Mutating a nanobody against a DUF1934 protein

The site on this DUF1934 domain-containing protein from Sporolactobacillaceae posed a problem of mixed chemistry. Its strands and loops set aliphatic and aromatic side chains among charged and polar ones, so a binder had to cover greasy surface without stranding groups that need water or a partner.

Target sequence: MNNVNRSYTDKQAADFQQPVMIHLISKVMRPDGPTEEMELYTDGVLYKKGAVFYLRYREEVKDIGPVDHTIKIQDGEGMILRKGPVAMRQPLKAGASTEGTYETPLGMMRTLTETDRCHVRWHEEQGCGHIDLGYHLYLQGQDVGWFHLNFQLKKAH

Starting nanobody (VHH): DVQLVESGGGLVNPGGSLRLSCAASGRPLSRADNGWFRQAPGKEREFVVAISPGGSTRDAVSLEGRFTISRDNAKNTVYLQINSLRPEDTAVYYCASAFLTTTKDTATDGVRIYWGQGTLVTVSS

All structures and binding effects here are model predictions, and experiments might show otherwise. Numbering runs sequentially along each chain and follows no antibody scheme.

At the start, CDR3 supplied most of the interface, including salt bridges from binder D109 to target R82 and from binder R112 to target D63. The binder's framework F37 rested against target P105 and L106. All mutations below are in the binder.

Design 1. The D33T variant's predicted affinity seemed higher than that of the starting nanobody. This CDR1 aspartate had leaned only on target M109. Threonine kept that contact, reached target L106 and hydrogen-bonded to target Q140, while binder A96 also met L106. A small, neutral side chain with both a methyl and a hydroxyl probably suited this partly greasy spot better than a carboxylate. D33T was carried forward.

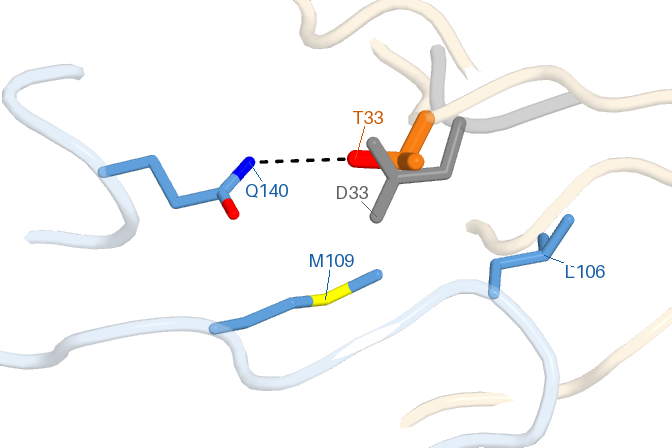
D33T with target L106, M109 and Q140, showing the old side chain in gray, the new one in orange and target residues in blue. Only one of the repeated predictions is pictured each time, with dashes for its possible hydrogen bonds; some don't hold up in repeat predictions, and the text doesn't count them.

Design 2. With T33W/D105V, predicted binding went down from the best design so far. Tryptophan lay against target M109 and Q140 but gave up threonine's hydrogen bond and its contact with target L106. Binder position 105 only grazed target V61 and K62, before and after. That makes the bulky ring the likelier cause, though neither mutation was tested alone.

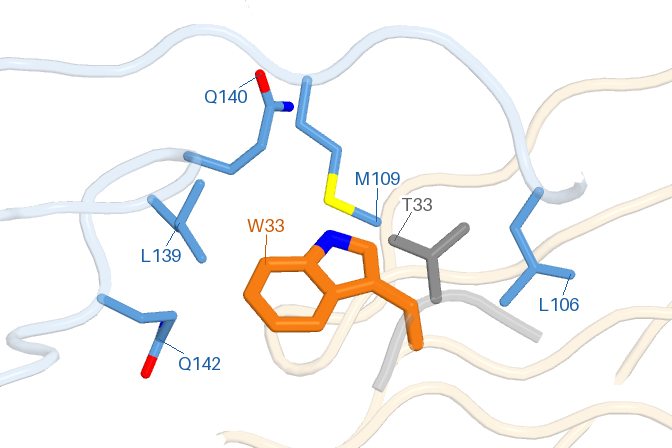
T33W with target L106, M109, L139, Q140 and Q142.

Design 3. The A50L variant's computed affinity decreased sharply. In CDR2, leucine merely brushed target L106, as alanine had. The losses lay elsewhere: binder T33 let go of target L106 and Q140, and binder F37 left target P105. The extra bulk may have disturbed how that target loop sat against the nanobody.

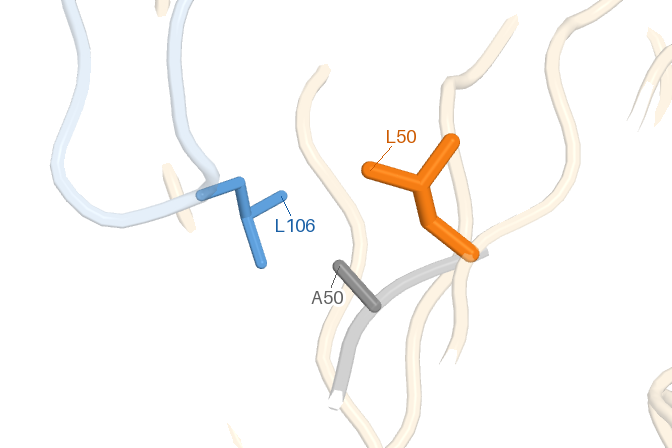
A50L beside target L106.

Design 4. The T33I variant was predicted to perform worse than the best design so far. Isoleucine is branched like threonine and preserved the contacts with target L106 and M109, but it had no hydroxyl for target Q140. Binder T103 also lost its hold on target V28 and E36. Aspartate, tryptophan and isoleucine all lacked the Q140 hydrogen bond, which suggests that it contributed to threonine's advantage.

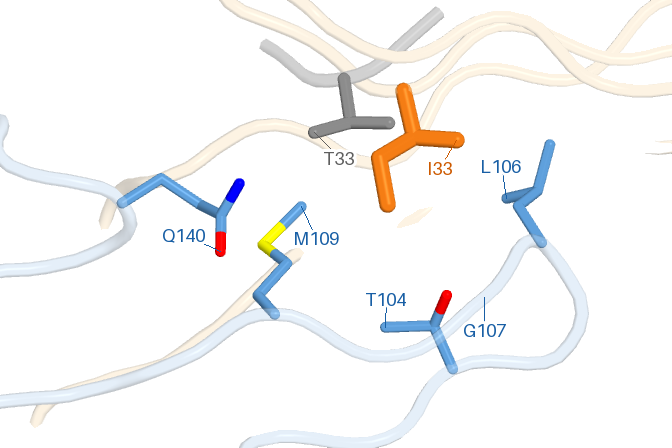
T33I with target T104, L106, G107, M109 and Q140.

Design 5. For G35V/D105S, modelled affinity appeared lower than that of the best design so far. The new CDR1 valine pressed against target L106, as did binder I113 and W115, while the serine only skimmed target M38. Yet binder T33 lost target L106 and Q140, and binder F37 lost target P105. Crowding around L106 may have displaced more useful contacts, although the serine's share is unknown.

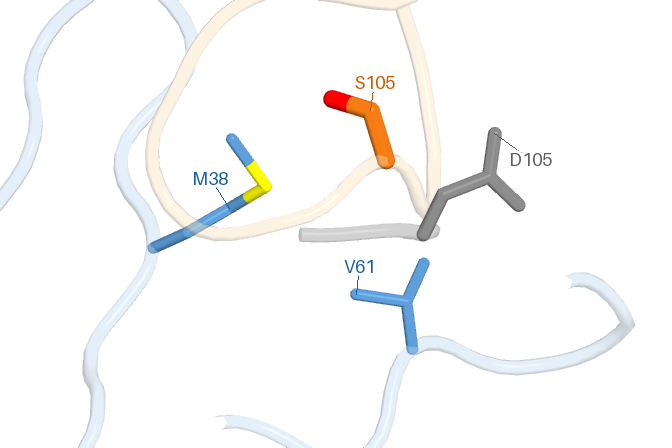
D105S with target M38 and V61.

Design 6. With G110H, predicted binding went up. This CDR3 glycine had offered just a backbone hydrogen bond to target Y102. Histidine instead laid its ring against target V61, I64 and V67 and hydrogen-bonded to target E59. An imidazole, with flat faces and polar edges, plausibly suited a hydrophobic patch bordered by an acid. G110H joined D33T in the best design so far.

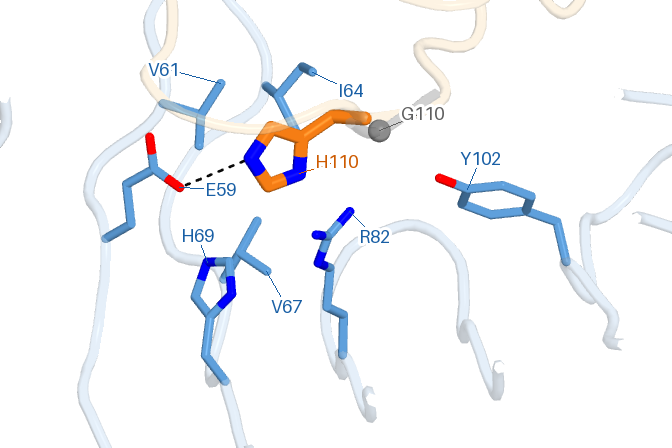
G110H with target E59, V61, I64, V67, H69, R82 and Y102.

Design 7. The P53Y variant's expected affinity decreased steeply. The CDR2 proline had rested on target Q140, whereas tyrosine spread along that loop and hydrogen-bonded to the target backbone from L139 to Q142. Meanwhile, the bonds from binder T33 to target Q140 and from binder H110 to target E59 disappeared. Accommodating the ring, or losing proline's rigidity, may have cost more than the new contacts repaid.

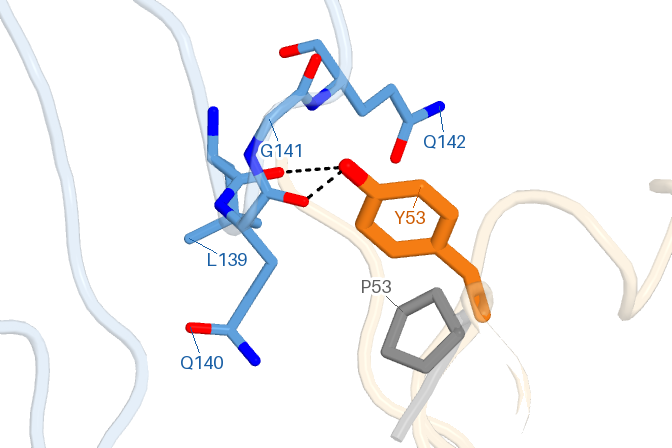
P53Y with target L139, Q140, G141 and Q142.

Design 8. The A96G/T103A variant was predicted to perform far worse than the best design so far. Both mutations trimmed CDR3 side chains. Glycine nearly lost alanine's contact with target L106, and the new alanine surrendered threonine's contact with target V28 and hydrogen bond to target E36. Binder T33 also lost its bond to target Q140. Poorer packing and a looser backbone could both have contributed.

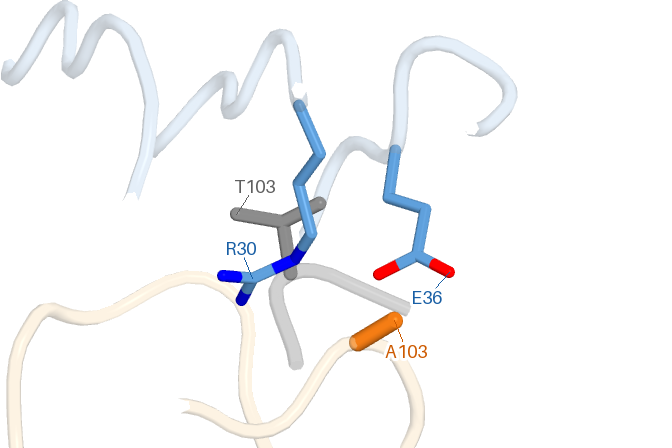
T103A with target R30 and E36, the old binder superimposed on the new pose.

Design 9. For R58S/T103I, computed affinity seemed about the same as that of the best design so far. Arginine had hydrogen-bonded to the backbone of target L106, while serine found no lasting partner. Binder position 103 exchanged target V28 and E36 for the nonpolar V61 and I64. Either gains offset losses or the old contacts mattered little. Neither mutation was kept.

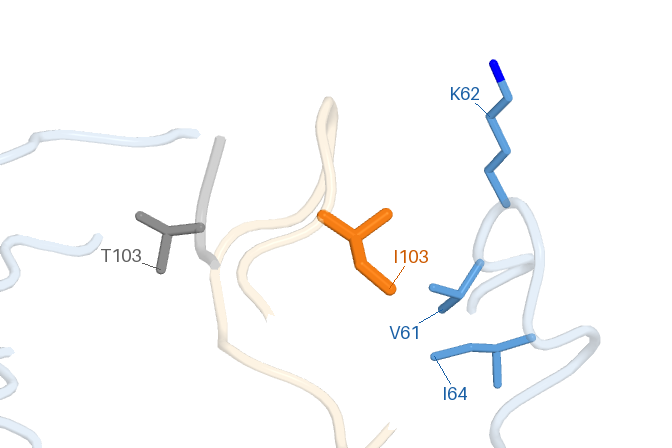
T103I with target V61, K62 and I64, the old binder superimposed on the new pose.

Design 10. With R58K, predicted binding stayed about where it was. Lysine preserved the charge but lost the hydrogen bond to the target L106 backbone and made no persistent contact. With no second mutation to compensate, this suggested that the bond was worth little. R58 remained.

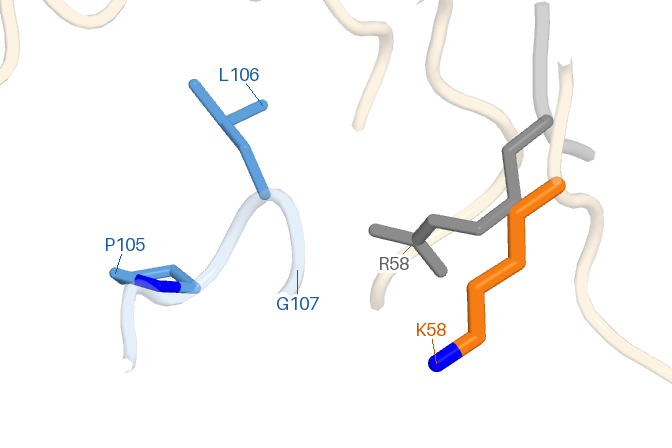
R58K with target P105, L106 and G107.

Design 11. The H110D variant's modelled affinity decreased. Aspartate only grazed target I64, R82 and Y102, giving up histidine's fit against the hydrophobic patch and its bond to target E59. A short carboxylate covers nonpolar surface poorly and could be repelled by E59. Like the comparison with glycine, this pointed to the value of filling that patch.

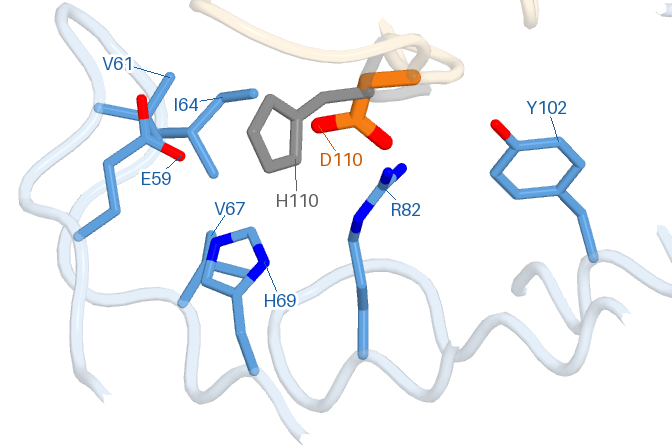
H110D with target E59, V61, I64, V67, H69, R82 and Y102.

Design 12. The T102I/D109P variant was predicted to outperform the best design so far. Threonine had scarcely reached target R30, but isoleucine settled against target V28, R30 and F147. Proline retained aspartate's backbone hydrogen bond to target R82 and contact with F147, adding target L137 and a backbone bond to target Y102. The original salt bridge to R82 was already absent, so removing the charge probably cost little. Better nonpolar coverage and a stiffer loop may both have helped, and the pair was carried forward together.

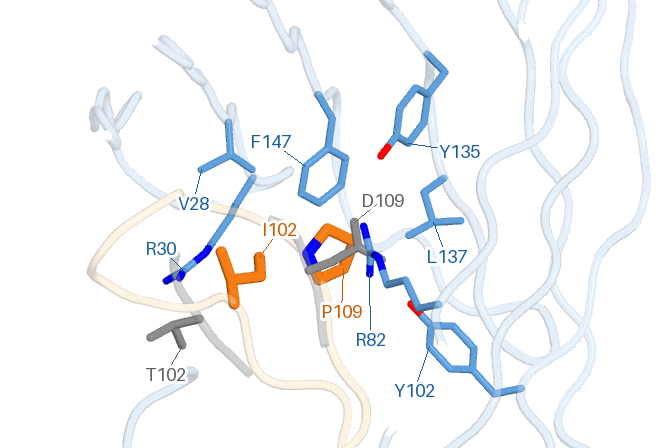
T102I/D109P with target V28, R30, R82, Y102, Y135, L137 and F147.

Design 13. For T106S/A107P, computed affinity appeared higher than that of the best design so far. Threonine had contacted target L24 and L40 and made a backbone hydrogen bond to target S26. Proline took over those roles, leaving alanine's former partners, target V28 and M38, while serine maintained threonine's bond to target E59. The ring may have braced CDR3 against the strands, though the two effects cannot be separated. Both mutations were kept.

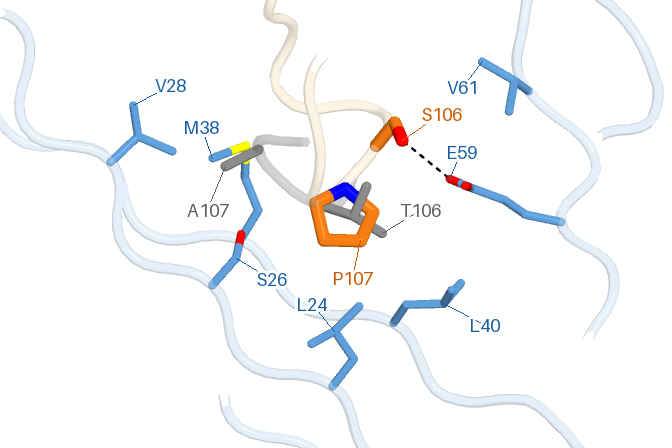
T106S/A107P with target L24, S26, V28, M38, L40, E59 and V61.

Design 14. With T103N, expected binding held about level. By now the threonine made only glancing contact with target M38, and asparagine did the same. Exchanging small polar residues at such a peripheral position apparently mattered little, and threonine stayed.

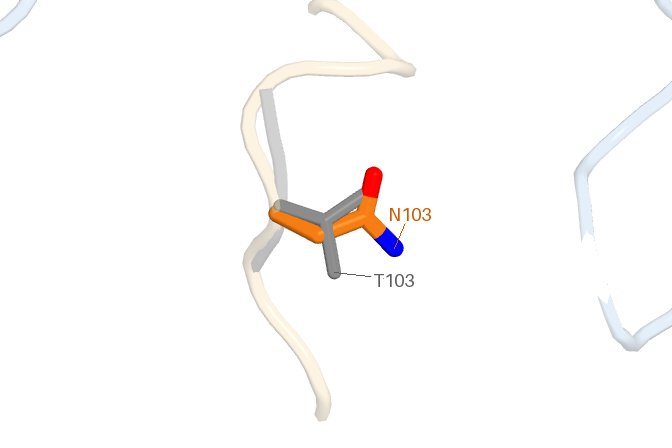
T103N, with no target residue near enough to be drawn.

Design 15. The V111M variant's predicted affinity was roughly maintained. Methionine kept valine's contacts with target V86 and Y102 and extended to target M109 and L139. The added contacts brought no evident benefit, perhaps because ordering a flexible side chain carries its own cost. Valine was retained.

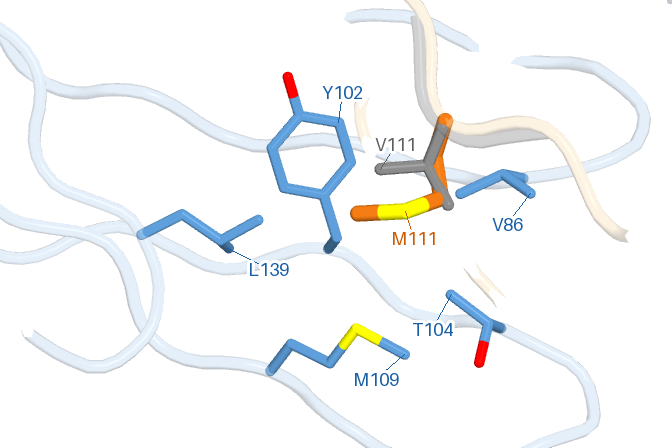
V111M with target V86, Y102, T104, M109 and L139.

Design 16. The R31L/I113L variant was predicted to perform on par with the best design so far. Binder position 31 hardly met target Q142 with either side chain. At binder position 113, leucine held target P105 but lost target V86, and the salt bridge from binder R112 to target D63 also went. The contacts do not explain why these losses were tolerated. The pair was not adopted.

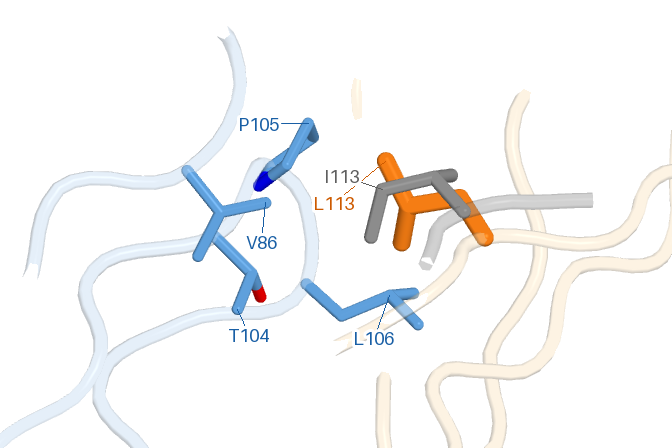
I113L with target V86, T104, P105 and L106.

Design 17. For R31I, modelled affinity seemed much the same as that of the best design so far. Isoleucine made fuller contact with target Q142 than arginine had, while binder T33 slipped off target L106. A hydrocarbon against a polar loop residue probably offered little, and the mutation was not kept.

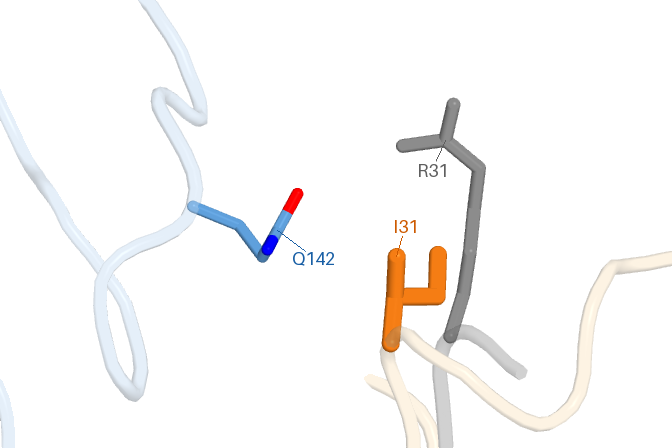
R31I beside target Q142.

The best design overall was design 13, carrying D33T/T102I/T106S/A107P/D109P/G110H. It was predicted to bind far better than the starting nanobody, and its interface was modelled with confidence.

Final sequence: DVQLVESGGGLVNPGGSLRLSCAASGRPLSRATNGWFRQAPGKEREFVVAISPGGSTRDAVSLEGRFTISRDNAKNTVYLQINSLRPEDTAVYYCASAFLTITKDSPTPHVRIYWGQGTLVTVSS

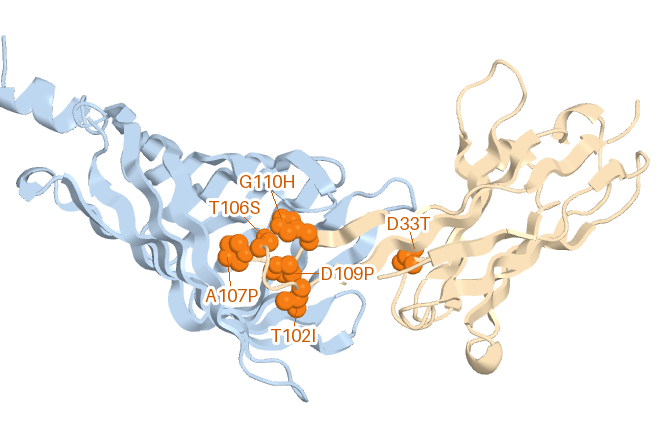
The whole final complex, with the target in pale blue, the binder in pale orange and side chains that differ from the start as orange spheres.

The predictions favor a binder whose CDR3 covers the target's nonpolar strands while supplying hydrogen bonds to the polar groups among them. Binder I102 and P109, introduced together, lay against target F147. Binder S106 and P107, also a pair, provided a hydroxyl for target E59 and a ring for target L24 and L40. Histidine was preferred to glycine or aspartate at binder position 110, probably for covering target V61, I64 and V67, since its bond to E59 did not persist in the final model. In CDR1, position 33 favored threonine, small enough to sit by target L106 and able to bond to target Q140.

Binder positions 31, 58, 111 and 113 tolerated the replacements tried without predicted gain, as did 103 when changed to asparagine. The predictions argue against bulk at binder positions 33, 50 and 53, an acid at 110 and, less certainly because they came in pairs, G35V and A96G. Above all, they favor leaving the fit around target L106 and Q140 undisturbed, even when a larger side chain offers new contacts.